# A minibinder for a Pseudomonas DUF2384 domain-containing protein

The target is a DUF2384 domain-containing protein from Pseudomonas.

Target sequence: MNEKNRWLVGSVDAGDGSGDMIVNLPTDLLTQAGLGIGDELSVEVENGVVVLRPIGHTSGLRPTPESSRNAFYRTYRSLLETYLCIPTEASELAIHKTIESGFSAVILKALCDEGVLRIADREWIVSSRVFRAYLKDDLPLDVAASDRLYRTVHIVAMATAVFDDSEKAARWLSKPQFHLTEKTPLEFLRTTVGFHHVEEMLIRVSEGLYG

Starting binder: SEVYFPNAGNVKAEIRQTDRGIALIIYVDRERLERYLSEEEAEEFIRRLSEALGGEVEIEIVR

A model of the two together, with the target as the first chain:
Amino acid sequence: MNEKNRWLVGSVDAGDGSGDMIVNLPTDLLTQAGLGIGDELSVEVENGVVVLRPIGHTSGLRPTPESSRNAFYRTYRSLLETYLCIPTEASELAIHKTIESGFSAVILKALCDEGVLRIADREWIVSSRVFRAYLKDDLPLDVAASDRLYRTVHIVAMATAVFDDSEKAARWLSKPQFHLTEKTPLEFLRTTVGFHHVEEMLIRVSEGLYG
Amino acid sequence: SEVYFPNAGNVKAEIRQTDRGIALIIYVDRERLERYLSEEEAEEFIRRLSEALGGEVEIEIVR
């Protein structure tokens, strides 16, 4: 049986200066490939052929091998320990209690001094005035600031583990992205919904890097 | 060299309804590509994509 997964179709530049390309998809192609409006695909070019792979709606279908998943999780937890002093064996309940008790302002200062977090990130976590007071009085951050710190470092650690390169992770986190309405992933963390969206993007990047 | 060119995580396409029908939008932006690729790698990917997309394009869908 000829499993025709190759088509010759028309393409044009989007014409808006972005460099984006529009590829016409006949309805028969969409039906045969099981694709519809809203589906996302990855793009590769192999020997002059544009190779498309559906993504997103099958994210749970092809989990990483257990050994790779364990390595990713170990790296992620090692970074949480390095950045926030959360023991790698700490349970989610223990982490929750740590956040409720509050992180030391010294921890946040060290993250900024080492370039893990930018000044803008720190200012979103806690205002400069309040931060100086916490440092002076050796007070832990309140629960709200501690939760914002945790969410930020969680994403930083996750991105660093995904890219296996802190510089690439920092670039990804700091650059505006189309799917985020031209905001950066770090800016998107300012709401819980945005935070979960950035997590999902990192999961998809992870699946593409190992695909 | 082809093994290292971008795939699923770096360059994305989306199927959208347009005023000319249903189309695949391939989002190609140098700044987005350079999040994952060096400047030279991004230029090479864009060059290869442009060559493959010259008016008519051969596509393959892998499930």

All structures and binding outcomes here are computed predictions, not laboratory measurements.

## Round 1: I59L

Were the binder to take on I59L, the predicted result would be essentially no change in binding. On the binder's third strand, Leu59 keeps the backbone hydrogen bond to target Trp7 but trades packing against Trp7 and Leu29 for Val23 and Leu52 as the pose shifts. One set of hydrophobic contacts seems to replace another, and the starting design remains the running best.

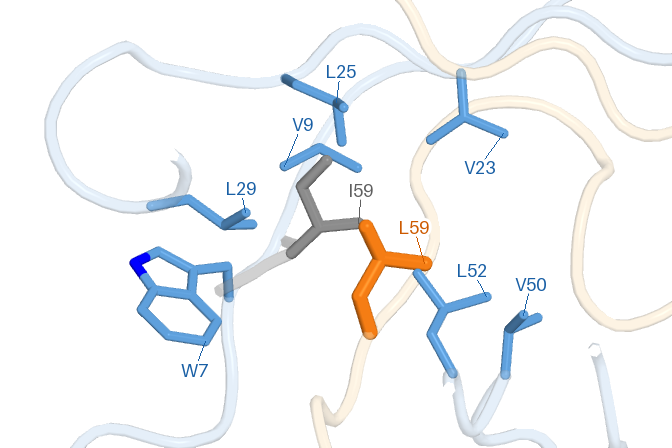
I59L, with the old side chain gray, the new one orange, and target residues including Trp7, Val9 and Leu52 blue. The close-ups each come from a single predicted structure, whose polar contacts are dashed; a bond that most other predictions lack is treated as absent in the text.

## Round 2: L53F

For L53F, the predicted effect is neutral. In the binder's second helix, the ring adds contacts with target Val23 and Val50 to those with Ser11 and Met21. Lost contacts may offset this, including the backbone hydrogen bond to Ser11. The mutation is not kept.

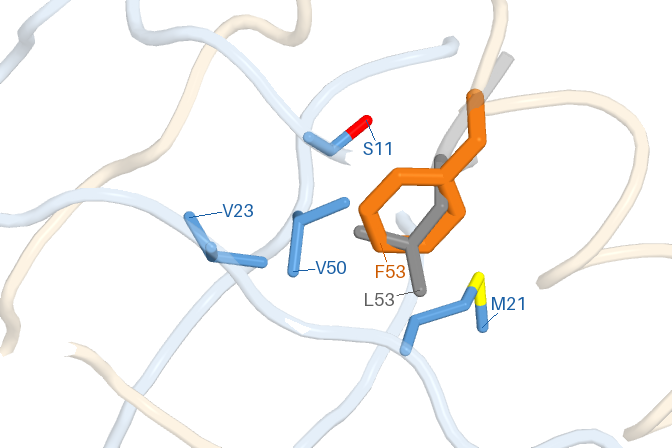
L53F with target Ser11, Met21, Val23 and Val50.

## Round 3: E58R/R63Y

E58R/R63Y favors predicted binding and becomes the running best. On the third strand, Arg58 gives up glutamate's salt bridge to target Arg6 and gains packing against Leu8. At the binder's C-terminus, Tyr63 replaces a hydrogen bond to the target's Gln32 backbone with one to Ala33, and rests against Ala33 and Pro54. Added nonpolar contact may explain the gain, but the pose also shifts and neither mutation is tested alone.

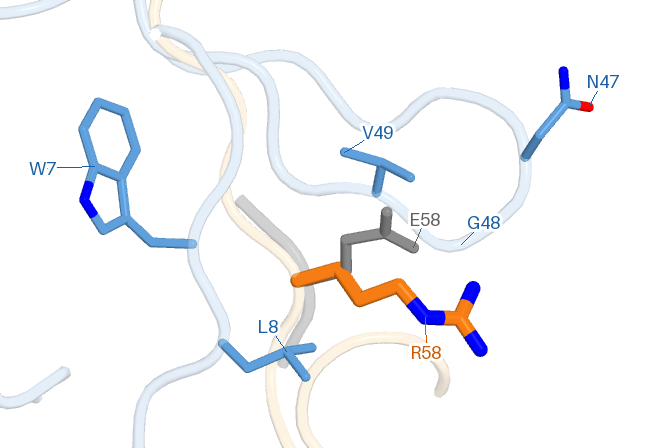
E58R near target Leu8 and Val49, with the designs superimposed.

## Round 4: V57T

Were the binder to take on V57T, predicted binding would stay about the same. Threonine, shaped much like valine, preserves this third-strand position's packing and backbone bond with target Val9 and adds a hydrogen bond to Ser11. That bond may only repay the cost of taking a hydroxyl out of water. Val57 stays.

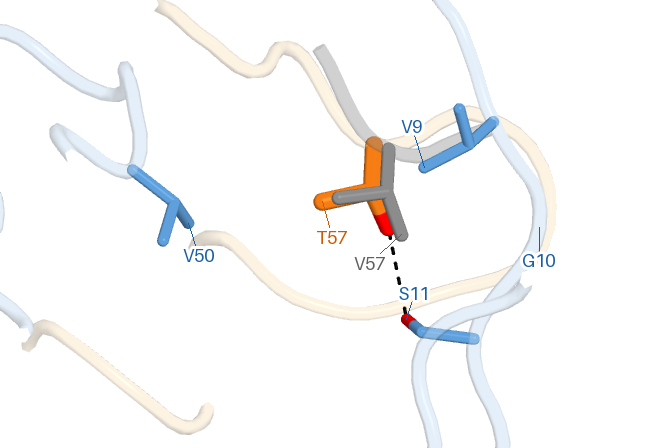
V57T near target Val9 and Ser11, with the designs superimposed.

## Round 5: L24F/R58E

For L24F/R58E, the predicted effect is strongly unfavorable, and the pair is discarded. No reliable pose emerges. In the running best, Leu24 on the second strand pairs with the backbone of target Val23 and lies against Leu25 and Leu52, where a ring might not fit. Since the starting design accommodates Glu58, Phe24 is the likelier cause, though it is not isolated.

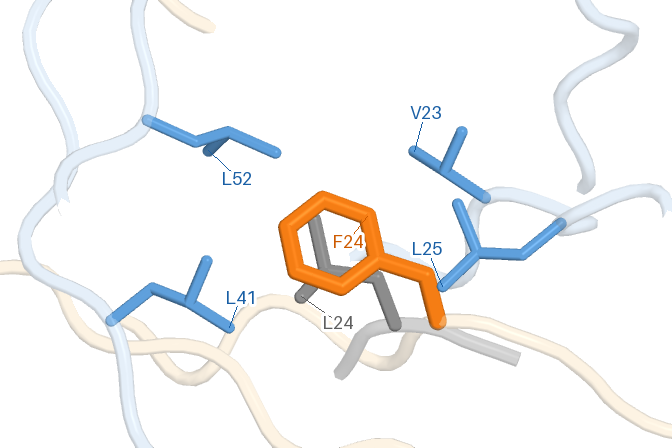
L24F near target Val23, Leu25 and Leu52, with the designs superimposed.

## Round 6: I15F/F45L

I15F/F45L strongly disfavors predicted binding and is dropped. The complex cannot be modelled with confidence. Ile15, on the binder's first strand, normally nestles among target Leu25, Leu30, Leu35, Ile37 and Leu41, while Phe45 in the second helix covers Val43. Crowding the first site or underfilling the second could be responsible.

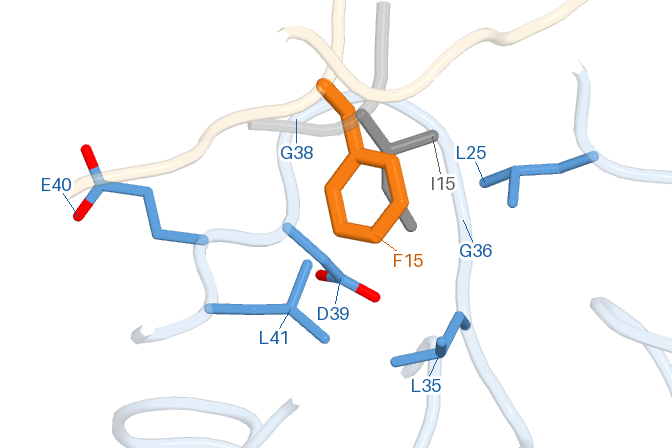
I15F near target Leu25, Leu35 and Leu41, with the designs superimposed.

## Round 7: I26M/L53Y

Were the binder to take on I26M/L53Y, a large loss of binding would be expected, so neither is kept. The binder's placement becomes uncertain. Ile26, on the second strand, had paired with the backbone of target Met21 and touched Val43, while Leu53 lay against Met21. Phenylalanine was tolerated at 53 earlier, so tyrosine's hydroxyl or the loss of a strand-favoring isoleucine seems a better explanation than ring size alone.

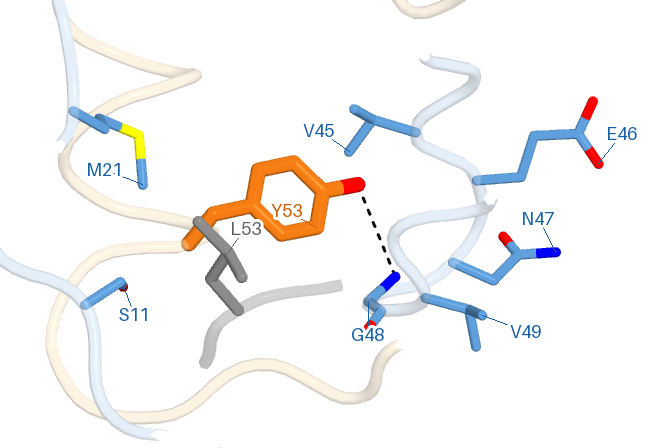
L53Y with target Ser11, Met21, Val45 and Val49.

## Round 8: N7L/I22L

For N7L/I22L, the predicted effect is unfavorable, and the running best stands. Binder loop position 7 makes no lasting target contact with either side chain. On the second strand, Leu22 still touches target Leu30 and Ile37 but loses the backbone hydrogen bond to Leu25 as the pose shifts. Weaker strand pairing is plausible, although an indirect effect of Leu7 cannot be excluded.

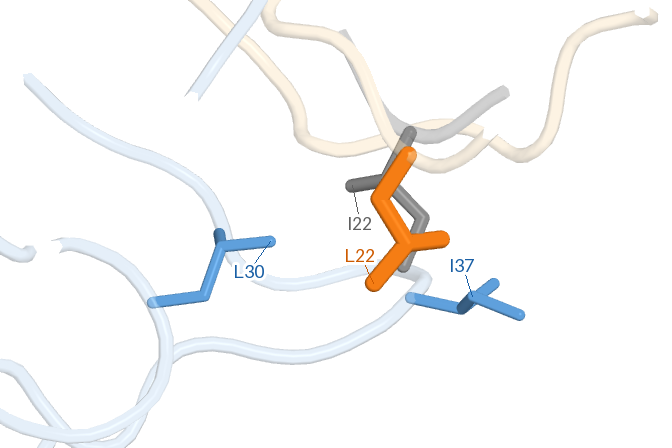
I22L near target Leu30 and Ile37, with the designs superimposed.

## Round 9: I61T

I61T strongly disfavors predicted binding and is not retained. No dependable pose remains. Ile61, on the third strand, had bonded to the backbone of target Asn5 and sat among Trp7, Ala33, Leu52 and Pro54. Threonine keeps the branching but is smaller and polar, probably a poor match for this hydrophobic pocket.

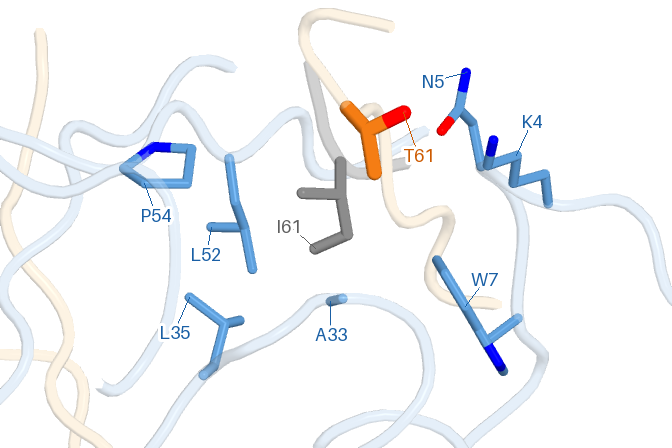
I61T near target Trp7, Ala33, Leu52 and Pro54, with the designs superimposed.

## Round 10: E14R/I59L

Were the binder to take on E14R/I59L, the predicted result would be improved binding, and both are carried forward. Glu14, on the first strand, only grazed target Gly38, Asp39 and Glu40. Arg14 forms a salt bridge with Glu40 and a hydrogen bond to the Gly38 backbone, while Leu59 adds packing against Val50. Because I59L was neutral on the starting design, matching charge to this acidic patch is the likelier source of the gain, though Arg14 is not tested alone.

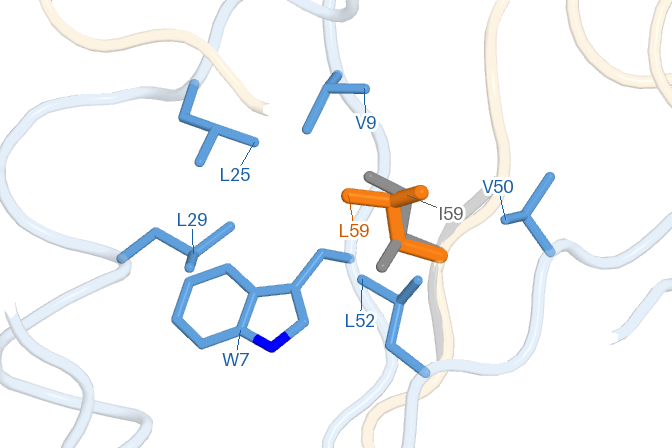
I59L near target Trp7, Val9, Val50 and Leu52, with the designs superimposed.

## Round 11: E60R

For E60R, the predicted effect is unfavorable, so Glu60 stays. This third-strand glutamate forms a salt bridge with target Arg6. Arginine keeps the backbone bonds to Val50 and Leu52 and reaches Glu46 instead, but brings positive charge close to Arg6 and shifts the pose. The new salt bridge apparently fails to compensate.

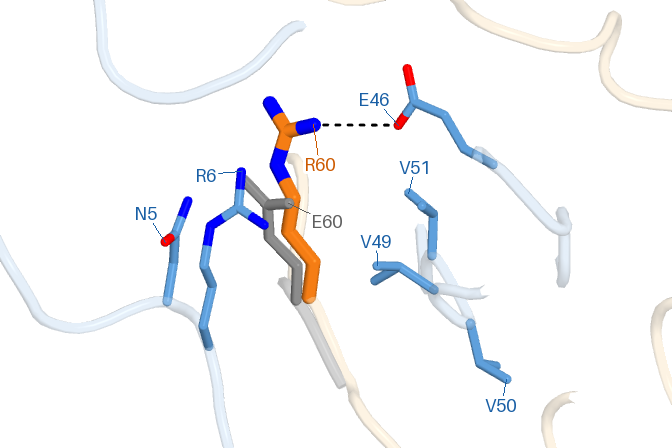
E60R near target Arg6 and Glu46, with the designs superimposed.

## Round 12: K12I/R14E

K12I/R14E strongly disfavors predicted binding and is set aside. On the first strand, Lys12 had lain against target Glu40 and Ile55, whereas Ile12 only brushes Leu41 and Ile55. Glu14 replaces the salt bridge to Glu40 with a close approach of like charges, and the pose moves. Removing both positive charges beside an acidic patch probably explains the drop, although their shares are unknown.

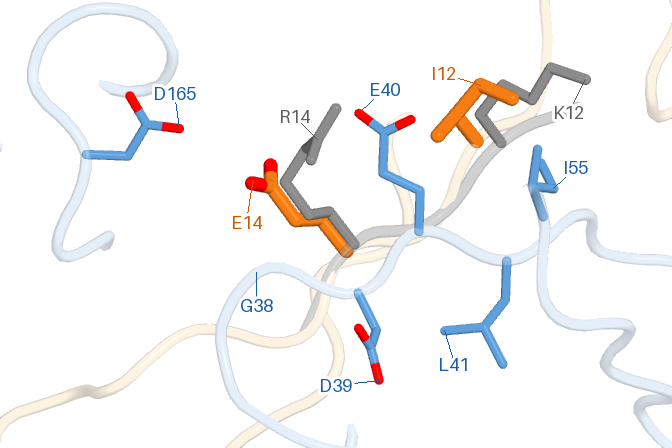
K12I/R14E near target Asp39, Glu40 and Ile55, with the designs superimposed.

## Round 13: A23K

Were the binder to take on A23K, binding would be expected to improve, making this the new running best. Ala23, on the second strand, hardly reaches the target. Lysine extends along target Ile22, hydrogen-bonds to Asn24 and forms a salt bridge with Asp13. Its hydrocarbon stem and charged tip both appear to find suitable partners at a previously underused position.

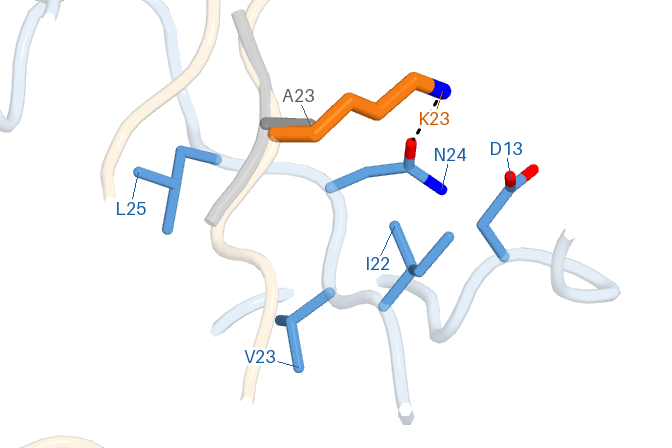
A23K with target Asp13, Ile22 and Asn24.

## Round 14: E60R/I61L

For E60R/I61L, the predicted effect is strongly unfavorable, and both are rejected. Arg60 again exchanges target Arg6 for Glu46, now also losing its backbone bond to Val50. Leu61 loses the backbone bond to Asn5 and the packing against Trp7 and Leu52, touching only Ala33 and Pro54. Together they seem to loosen the third strand.

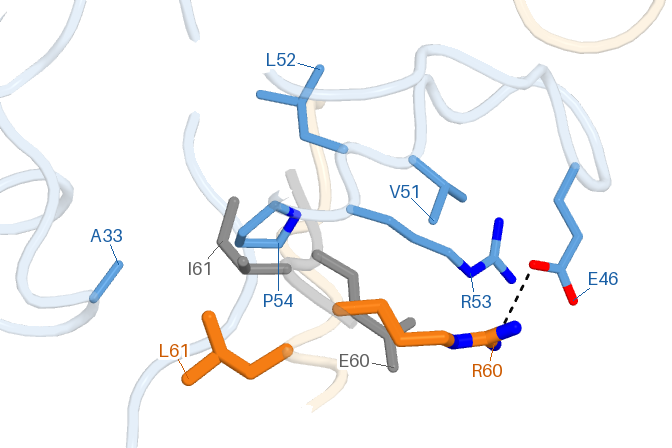
E60R/I61L near target Ala33, Glu46, Leu52 and Pro54, with the designs superimposed.

## Round 15: I61L

I61L alone strongly disfavors predicted binding, so Ile61 stays. Leucine retains the contacts with target Asn5, Trp7, Leu52 and Pro54 and adds Ala33, so local contacts do not explain the loss. Farther away, binder Ile22 loses its hold on target Leu25, and binder Ile15 its contact with Leu30. Taken with the threonine result, this suggests that position 61 needs both isoleucine's shape and its hydrophobicity.

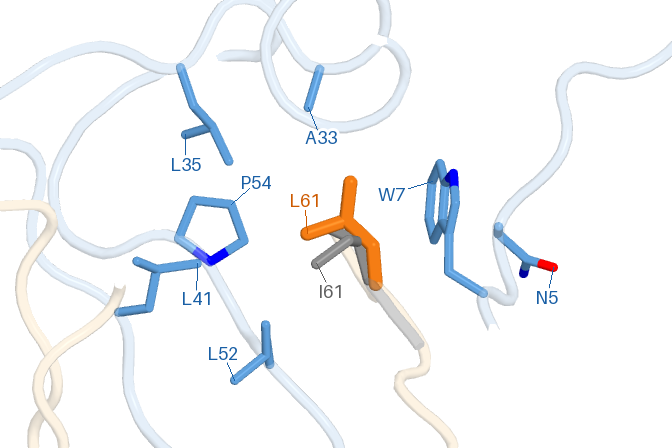
I61L with target Trp7, Ala33, Leu52 and Pro54.

## Round 16: K12I/E60R

Were the binder to take on K12I/E60R, the predicted result would be a loss of binding, and the running best is unchanged. Ile12 still touches target Glu40 but exchanges Ile55 for Ser42. Arg60 again reaches Glu46 while sitting near the like-charged Arg6, and binder Lys23 loses its salt bridge to Asp13. E60R was already unfavorable alone, so the contribution of K12I is unresolved.

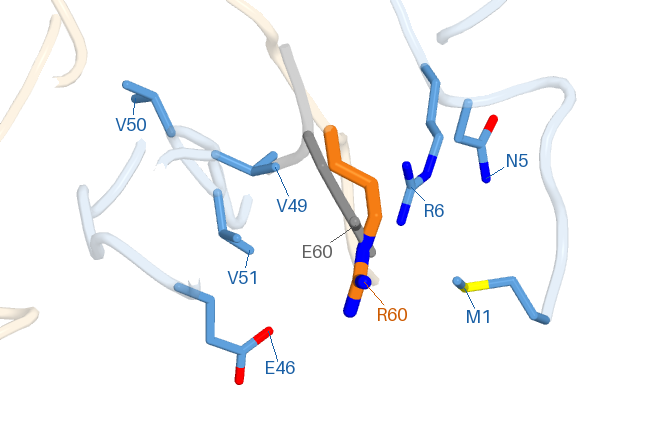
E60R with target Arg6, Glu46 and Val50.

## The resulting design and the target's preferences

The best design overall comes from round 13 and carries E14R/A23K/E58R/I59L/R63Y. Its interface is modelled with confidence, and its predicted binding is far better than that of the start.

Final binder: SEVYFPNAGNVKARIRQTDRGIKLIIYVDRERLERYLSEEEAEEFIRRLSEALGGEVRLEIVY

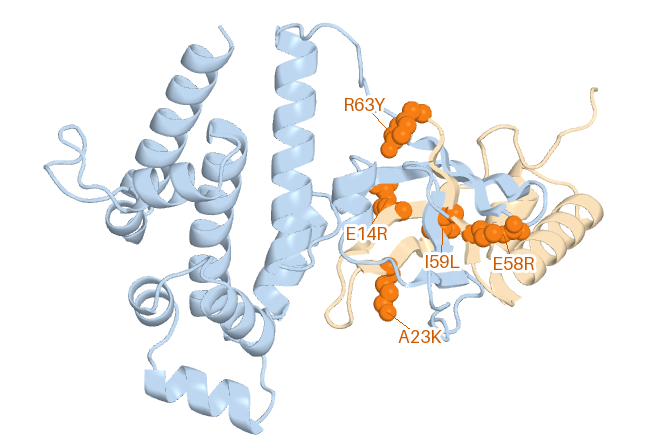
The final complex, with the target pale blue, the binder pale orange and the side chains changed from the start as orange spheres.

The predictions favor a binder whose three strands pair with the target's backbone and present well-fitted aliphatic side chains. Binder Ile61, against target Trp7, Leu52 and Pro54, is the clearest requirement, since neither threonine nor leucine substitutes. Binder Ile15, Ile22, Leu24, Ile26 and Phe45 also carry hydrophobic contacts and are best preserved, though each was changed only as part of a pair. There is more latitude at 53 (leucine or phenylalanine), 57 (valine or threonine) and 59 (isoleucine or leucine).

Around this core, the predictions favor charges matched to their neighbors: binder Lys23 by target Asp13, binder Lys12 and Arg14 by target Glu40, and binder Glu60 by target Arg6. Binder Arg58 and Tyr63, lying against target Val49 and Pro54, are supported as a pair. The changes to avoid are like charges beside target Arg6 or Glu40, any reshaping of Ile61 and, more tentatively, aromatic rings at binder positions 15 and 24.